The target is a LuxR family transcriptional regulator from Sinomonas.

Target sequence: MDSSDEAIEAIRVYLLDGHEVSRRGLRDLLEEQGMVVVGESETAAEAAARIPALRPDVAVLDARPAGGAGIEVCRRIRSIDKSIRCLILAEDHDEQVFRKTVLAGASGYLVKQLSGQDIAAAVRRAAAGEVLFDPEEEDRILSAAIEARQSRPGAYEGLTPKESRVLELLGQGMTNRQIADEMVLAEKTAKNYVSAVLAKLGLHHRTQAALYVAQAERRRHGPHA

Starting minibinder: SRLARMRRLLERYEAADSLAEKREALEEFAEVARSGGSSSSSSSSSSSSSDAAEAKRLKRAGRRFMRSFIEEEEEEEEAQ

Predicted starting complex, target first:
Amino acid sequence: MDSSDEAIEAIRVYLLDGHEVSRRGLRDLLEEQGMVVVGESETAAEAAARIPALRPDVAVLDARPAGGAGIEVCRRIRSIDKSIRCLILAEDHDEQVFRKTVLAGASGYLVKQLSGQDIAAAVRRAAAGEVLFDPEEEDRILSAAIEARQSRPGAYEGLTPKESRVLELLGQGMTNRQIADEMVLAEKTAKNYVSAVLAKLGLHHRTQAALYVAQAERRRHGPHA
Amino acid sequence: SRLARMRRLLERYEAADSLAEKREALEEFAEVARSGGSSSSSSSSSSSSSDAAEAKRLKRAGRRFMRSFIEEEEEEEEAQ
Repeated sequence: MDSSDEAIEAIRVYLLDGHEVSRRGLRDLLEEQGMVVVGESETAAEAAARIPALRPDVAVLDARPAGGAGIEVCRRIRSIDKSIRCLILAEDHDEQVFRKTVLAGASGYLVKQLSGQDIAAAVRRAAAGEVLFDPEEEDRILSAAIEARQSRPGAYEGLTPKESRVLELLGQGMTNRQIADEMVLAEKTAKNYVSAVLAKLGLHHRTQAALYVAQAERRRHGPHA
Repeated sequence: SRLARMRRLLERYEAADSLAEKREALEEFAEVARSGGSSSSSSSSSSSSSDAAEAKRLKRAGRRFMRSFIEEEEEEEEAQ
């Protein structure tokens, strides 16, 4: 990119990583490669609040920061400003994390074992608008998501999509804090969702949610499977 | 032809006014794109290299539309 040879803009990067040593090392590496780290945070909530205002070219998001999920930050950022490219950084390749990364609209999925030069190259490609996934894997994931219309999780009658997500997390046994972390919400907000979901379903206690989800899933899969 | 059908389905996606119509076009596109995949080894002496390039181009456009659709669908869900 010939404009990078002049005083025209260095790539602006935001970092989300809960581990200070890892985050510092990544910042040093990116700055060494001529990029500008315009902000950083340890928590998903702080990143989600700051990134839209800072408008970086690329957000490098640890998949599991302190208090949240980097993929959910990506989803929220993309819904606000599609010019902000997201890269998810993970400790190792995890098939479910990879699938969620593709579906969240991220530009890439990076394993932390990559060399610094490989990470910087990925940031440059993302800033240029490239999608870094293997095309065949991306095809498979995107096509499956489009085709899974009626079997999509969260299709509970009478609940909004966010309420359906809360119900599924309740069914997994998550606490209000864990739900808040997973959805990048304040704990009070997650508690309010939990109360609303229980009330809408006529459940008196959250412990009934796991049975409700299991029964609902059997109705959707049993006779049709 | 399969390529012509894929092309028309992407055009139908672009012309669609609702998420339901967009989803139908993409679902059918995915099915048609998959049906021609790995089973064509019986006779490859044709000038099908230009067809392979066209199929690649259509699949790339399809991925772009699917990514956009998934984002649009999520934005609609969040607005509810």

Every structure and binding outcome here is a computational prediction, not a measurement.

## Design 1: F69E

How does predicted affinity change when the binder takes the mutation F69E? It falls sharply. In the starting design, F69 sits on the binder's third helix and rests against the target's I146. With glutamate there, no reliable complex emerges. A charged group is probably a poor substitute for an aromatic ring beside this hydrophobic residue. The starting design remains the incumbent.

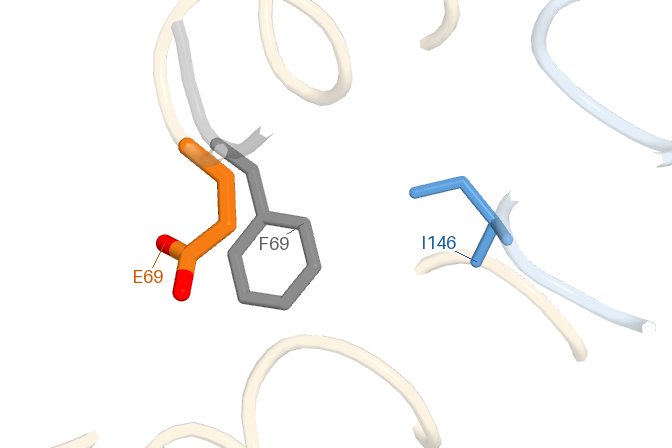
F69E is overlaid on the earlier pose near target I146, with the old side chain in gray, the new one in orange and the target in blue. In every panel, a dashed line is a polar contact in that particular model; only those that persist from model to model count as bonds in the text.

## Design 2: E71G

Is E71G likely to harm binding? Yes, the predicted damage is severe. E71, also on the binder's third helix, forms a salt bridge with target R78 and lies against target K82. The glycine variant cannot be placed on the target with confidence. Glycine removes the side chain and tends to destabilize helices, so the loss need not come from the missing charge.

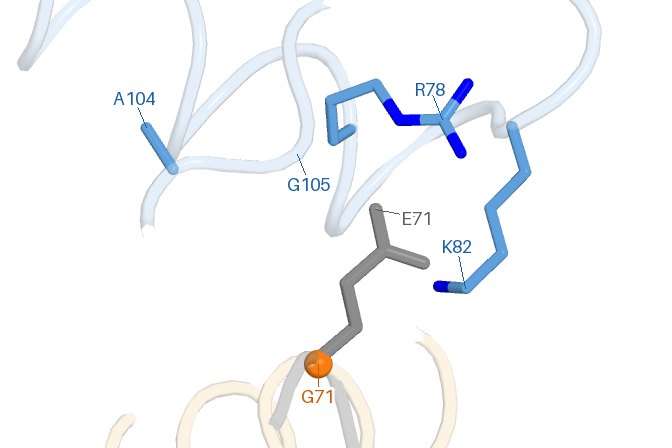
E71G is overlaid on the earlier pose beside target R78, K82, A104 and G105.

## Design 3: I70V

Does I70V weaken binding? Yes, by a wide predicted margin. I70, on the binder's third helix, nestles against target I146, whereas valine only grazes target L103, L142 and I146. Binder E71 gains a salt bridge with target K82, but that does not rescue the design. Valine is hydrophobic and just one carbon smaller, which suggests that reach and fit matter here.

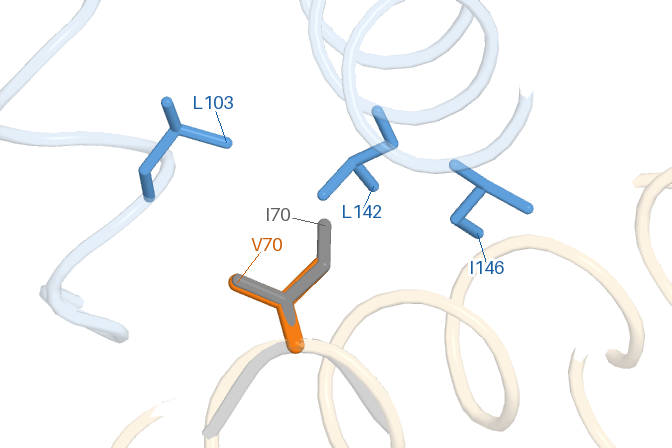
I70V appears with target L103, L142 and I146, the old binder overlaid on the new pose.

## Design 4: I70H

Is I70H deleterious to binding? Yes, it is predicted to be highly deleterious. Isoleucine's contact with target I146 gives way to a model with no dependable binding position. Histidine is larger than valine, but flat and polar. Together, the two substitutions suggest that this spot needs both adequate size and a nonpolar surface.

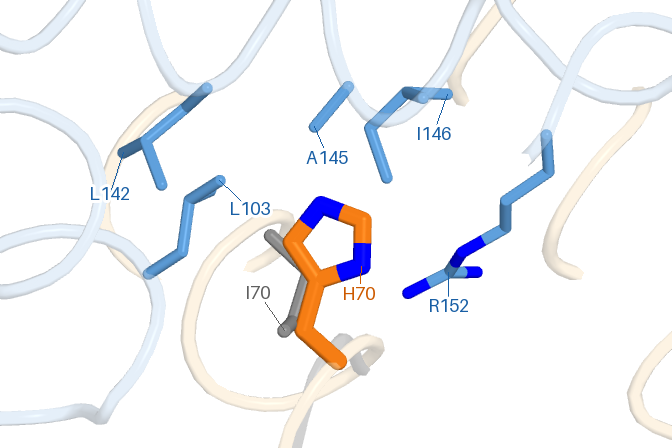
I70H is overlaid on the earlier pose among target L103, L142, A145, I146 and R152.

## Design 5: L26F+A30I

Could L26F+A30I boost the binder's hold on the target? No, predicted binding drops steeply. Both positions lie on the binder's second helix, where L26 meets target I146 and A30 lightly brushes target S143 and E147. Once both are enlarged, the binder's placement becomes uncertain. Extra bulk on neighboring helical turns may crowd the interface, though neither mutation can be blamed individually.

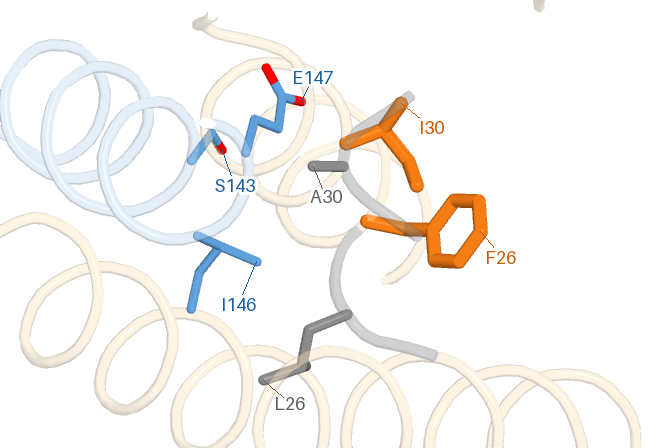
L26F+A30I is overlaid on the earlier pose next to target S143, I146 and E147.

## Design 6: R67N+E78H

Would the binder bind better or worse after R67N+E78H? Much worse, according to the prediction. On its third helix, R67 lies against target V131 and L142 and pairs with target E138, while E78 contacts target K162. The variant yields no convincing complex. Asparagine lacks arginine's length and charge, a plausible cause, but histidine also removes an acid beside a target lysine.

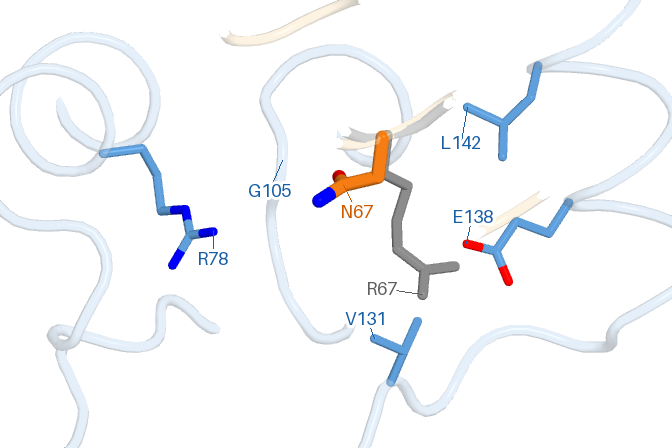
R67N is overlaid on the earlier pose with target R78, G105, V131, E138 and L142.

## Design 7: F29Y

What happens to predicted affinity with F29Y? It rises. The mutation adds a hydroxyl to a ring on the binder's second helix, and neither the old nor the new side chain consistently touches the target. Elsewhere, binder R23 loses its contact with target R149. Separating those positive charges may relieve repulsion, but the contacts offer no direct explanation. This design becomes the incumbent, carrying F29Y forward.

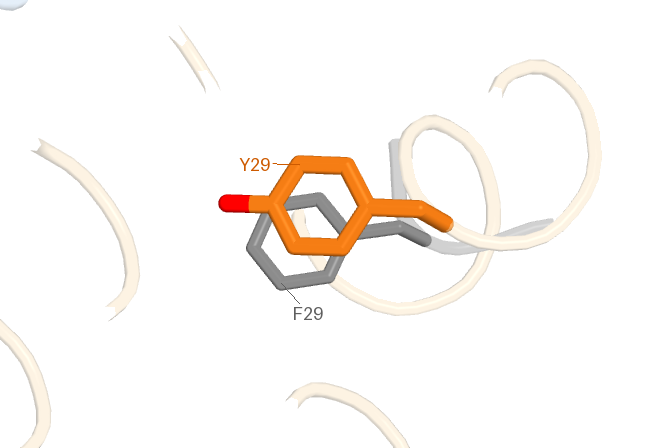
F29Y is shown with no target residue close enough to draw.

## Design 8: E73D

Is E73D likely to hurt binding? Yes, it is predicted to bind less well than the incumbent. E73, on the binder's third helix, forms a salt bridge with target R149, and aspartate keeps it, so the contacts do not explain the decline. Aspartate's shorter reach or lower preference for helices could be responsible.

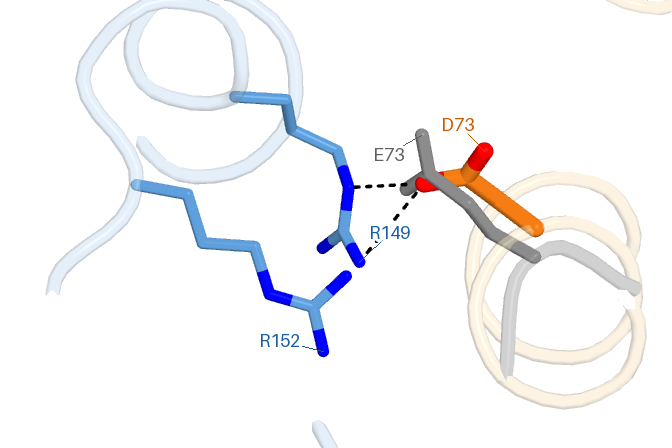
E73D is shown beside target R149 and R152.

## Design 9: L26G+R63L

Does L26G+R63L loosen the interaction? Yes, modelled binding is far weaker. In the incumbent, binder L26 touches target I146. R63, on the binder's third helix, stretches across target P135, E138, D139 and L142, forming salt bridges with the acids. The variant has no trustworthy bound arrangement. Leucine cannot replace the charge pairing, and glycine offers no side chain for packing, so either mutation could contribute.

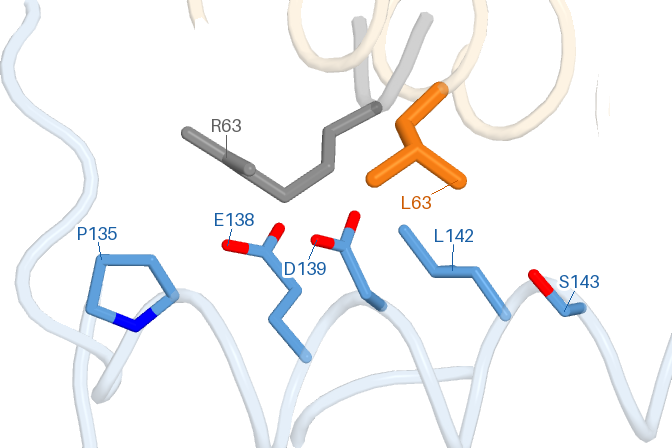
R63L is overlaid on the earlier pose by target P135, E138, D139, L142 and S143.

## Design 10: E27K+R67Q

Is E27K+R67Q detrimental to binding? Yes, the computed loss is large. E27, on the binder's second helix, touches target Q150, while binder R67 engages target V131, E138 and L142. After the mutations, the complex is too uncertain to assign contacts. As in design 6, a neutral amide replaces R67, hinting that its pairing with target E138 matters. The charge reversal at position 27 could also be costly.

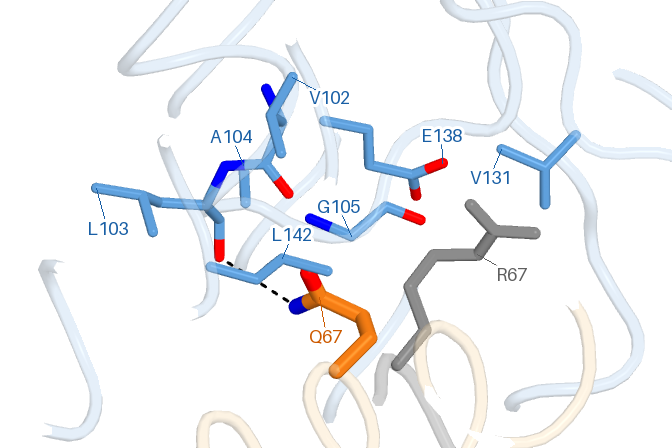
R67Q is shown with target residues including V131, E138 and L142.

## Design 11: R23V+E71K

Could R23V+E71K strengthen binding? No, it is expected to reduce it greatly. R23, on the binder's second helix, only skims target I146 in the incumbent, while binder E71 sits against target R78 and K82. No clear binding mode is found for the variant. Lysine would bring a positive charge into an already positive patch, making repulsion a reasonable suspect, although R23V's share is unknown.

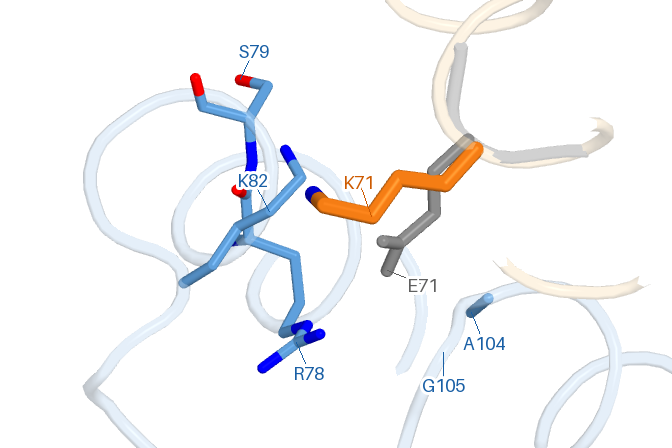
E71K is overlaid on the earlier pose near target R78, S79, K82, A104 and G105.

## Design 12: A30I+E71Q

Would binding be better or worse after A30I+E71Q? Better, the prediction says. Where binder A30 rests only on target S143, isoleucine reaches target S143, I146 and E147. Binder Q71 gives up the salt bridge with target R78 and makes just glancing contact with target R78, K82, A104 and G105. Nearby packing shifts too: binder M66 gains target S143, binder I70 gains target L142, and binder L26 loses target I146.

Fuller packing along this target helix may outweigh the lost salt bridge, but neither mutation is tested alone. The result does show that I30 can be accommodated and that position 71 need not be acidic in this setting. Both mutations join F29Y in the new incumbent.

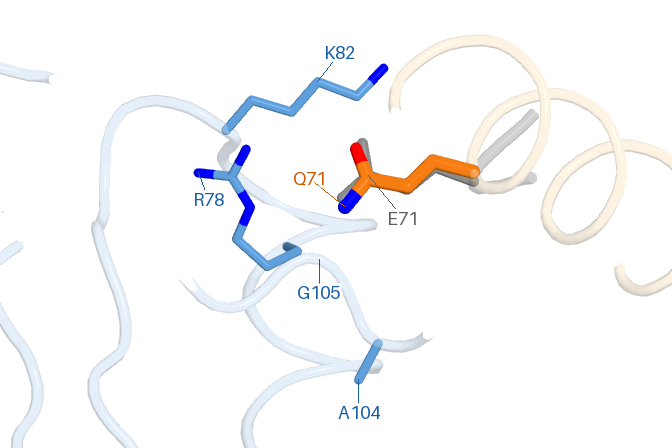
E71Q is shown with target R78, K82, A104 and G105.

## Design 13: D17E

How does predicted affinity respond to D17E? It holds about steady. Position 17 lies in a binder loop, and neither acid makes lasting contact with the target. Keeping the charge while lengthening the side chain presumably changes little there. The incumbent stays.

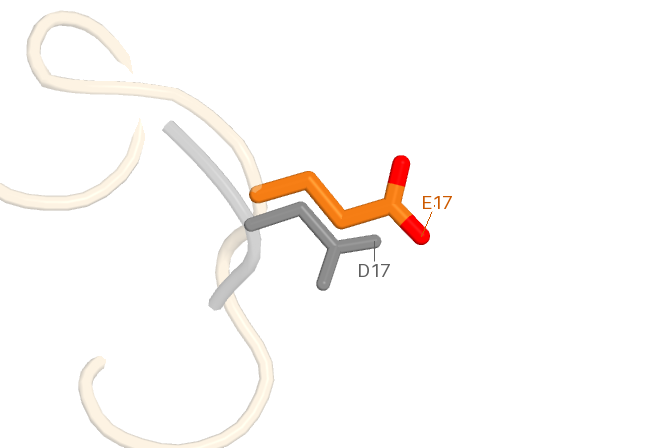
D17E is shown without target residues, as none is near enough.

## Design 14: S18T

Is S18T likely to be harmful to binding? No, it is predicted to be roughly neutral. In the same binder loop, neither serine nor its bulkier relative threonine reliably reaches the target. Binder E78 picks up a salt bridge with target R75, but this brings no clear advantage, and the mutation is not kept.

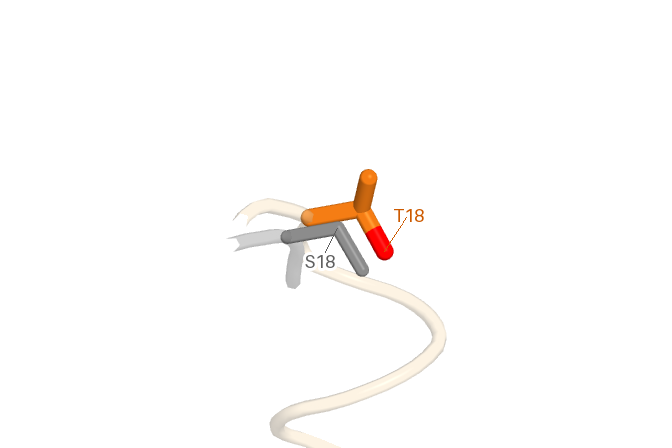
S18T is shown with no target residue within drawing range.

## Design 15: F69V+E78L

Does F69V+E78L weaken binding? Yes, the prediction is that it does. On the binder's third helix, V69 still meets target I146, though with a smaller side chain than phenylalanine. Binder E78 lies against target K162 and forms a salt bridge with it, whereas uncharged leucine hardly reaches that lysine. Either change could account for the decline, and the incumbent stands.

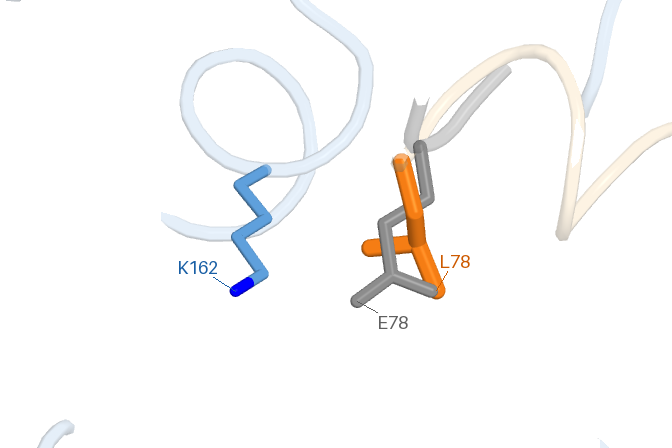
E78L is shown beside target K162.

## Design 16: D17E+F69V

Is D17E+F69V deleterious to binding? Yes, predicted binding is far poorer. Binder position 17 still has no stable target contact, and V69, like F69, touches target I146. Since D17E alone is about neutral, F69V is the likelier cause: valine may keep the contact without matching the ring's broad packing surface. The contacts do not explain why this pair fares worse than F69V+E78L.

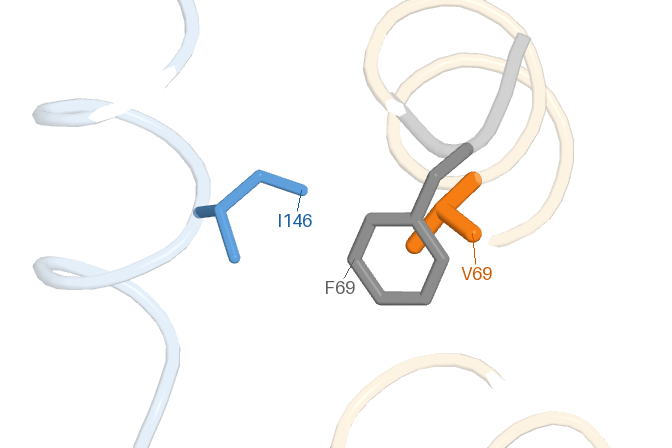
F69V is shown against target I146.

## What this target wants

The best design is design 12, which carries F29Y+A30I+E71Q. It has a confidently modelled interface and is predicted to bind far better than the starting design.

Final sequence: SRLARMRRLLERYEAADSLAEKREALEEYIEVARSGGSSSSSSSSSSSSSDAAEAKRLKRAGRRFMRSFIQEEEEEEEAQ

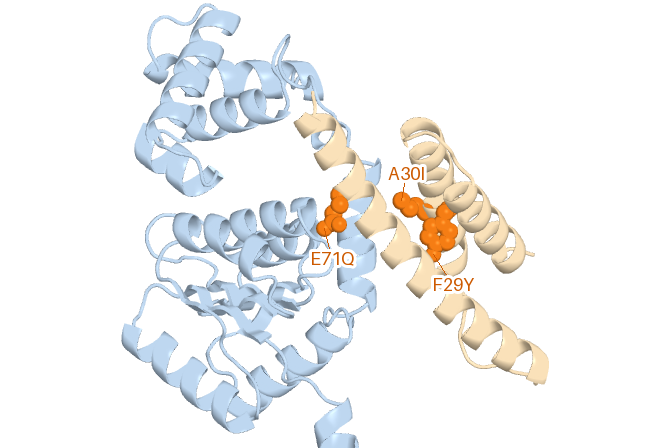
The whole final complex shows the target in pale blue and the binder in pale orange, with side chains that differ from the start as orange spheres.

The predictions favor a well-fitted hydrophobic center around target L142, S143 and I146, supplied by binder I30, M66, F69 and I70. Among the residues tried, position 69 does best with its aromatic ring and position 70 with isoleucine. Smaller or polar replacements fare poorly at both. I30 is favored alongside Q71, but not in the design that also enlarges L26.

Around that center, the predictions favor complementary charges. Binder R63 and R67 offer long, positive side chains that lie along target L142 and pair with target E138, although each is replaced only alongside another mutation. Binder R34 pairs with target E147, while binder E74, E75 and E78 meet target R75, K82 and K162, respectively. Binder position 71 accommodates glutamate or, with I30, glutamine. Designs with glycine or lysine there are disfavored.

Finally, the predictions prefer tyrosine to phenylalanine at binder position 29 and glutamate to aspartate at 73, for reasons the contacts leave open, while conservative loop mutations at 17 and 18 make little difference. The main things they suggest avoiding are shrinking the hydrophobic center, making it polar and stripping away the arginines beside it.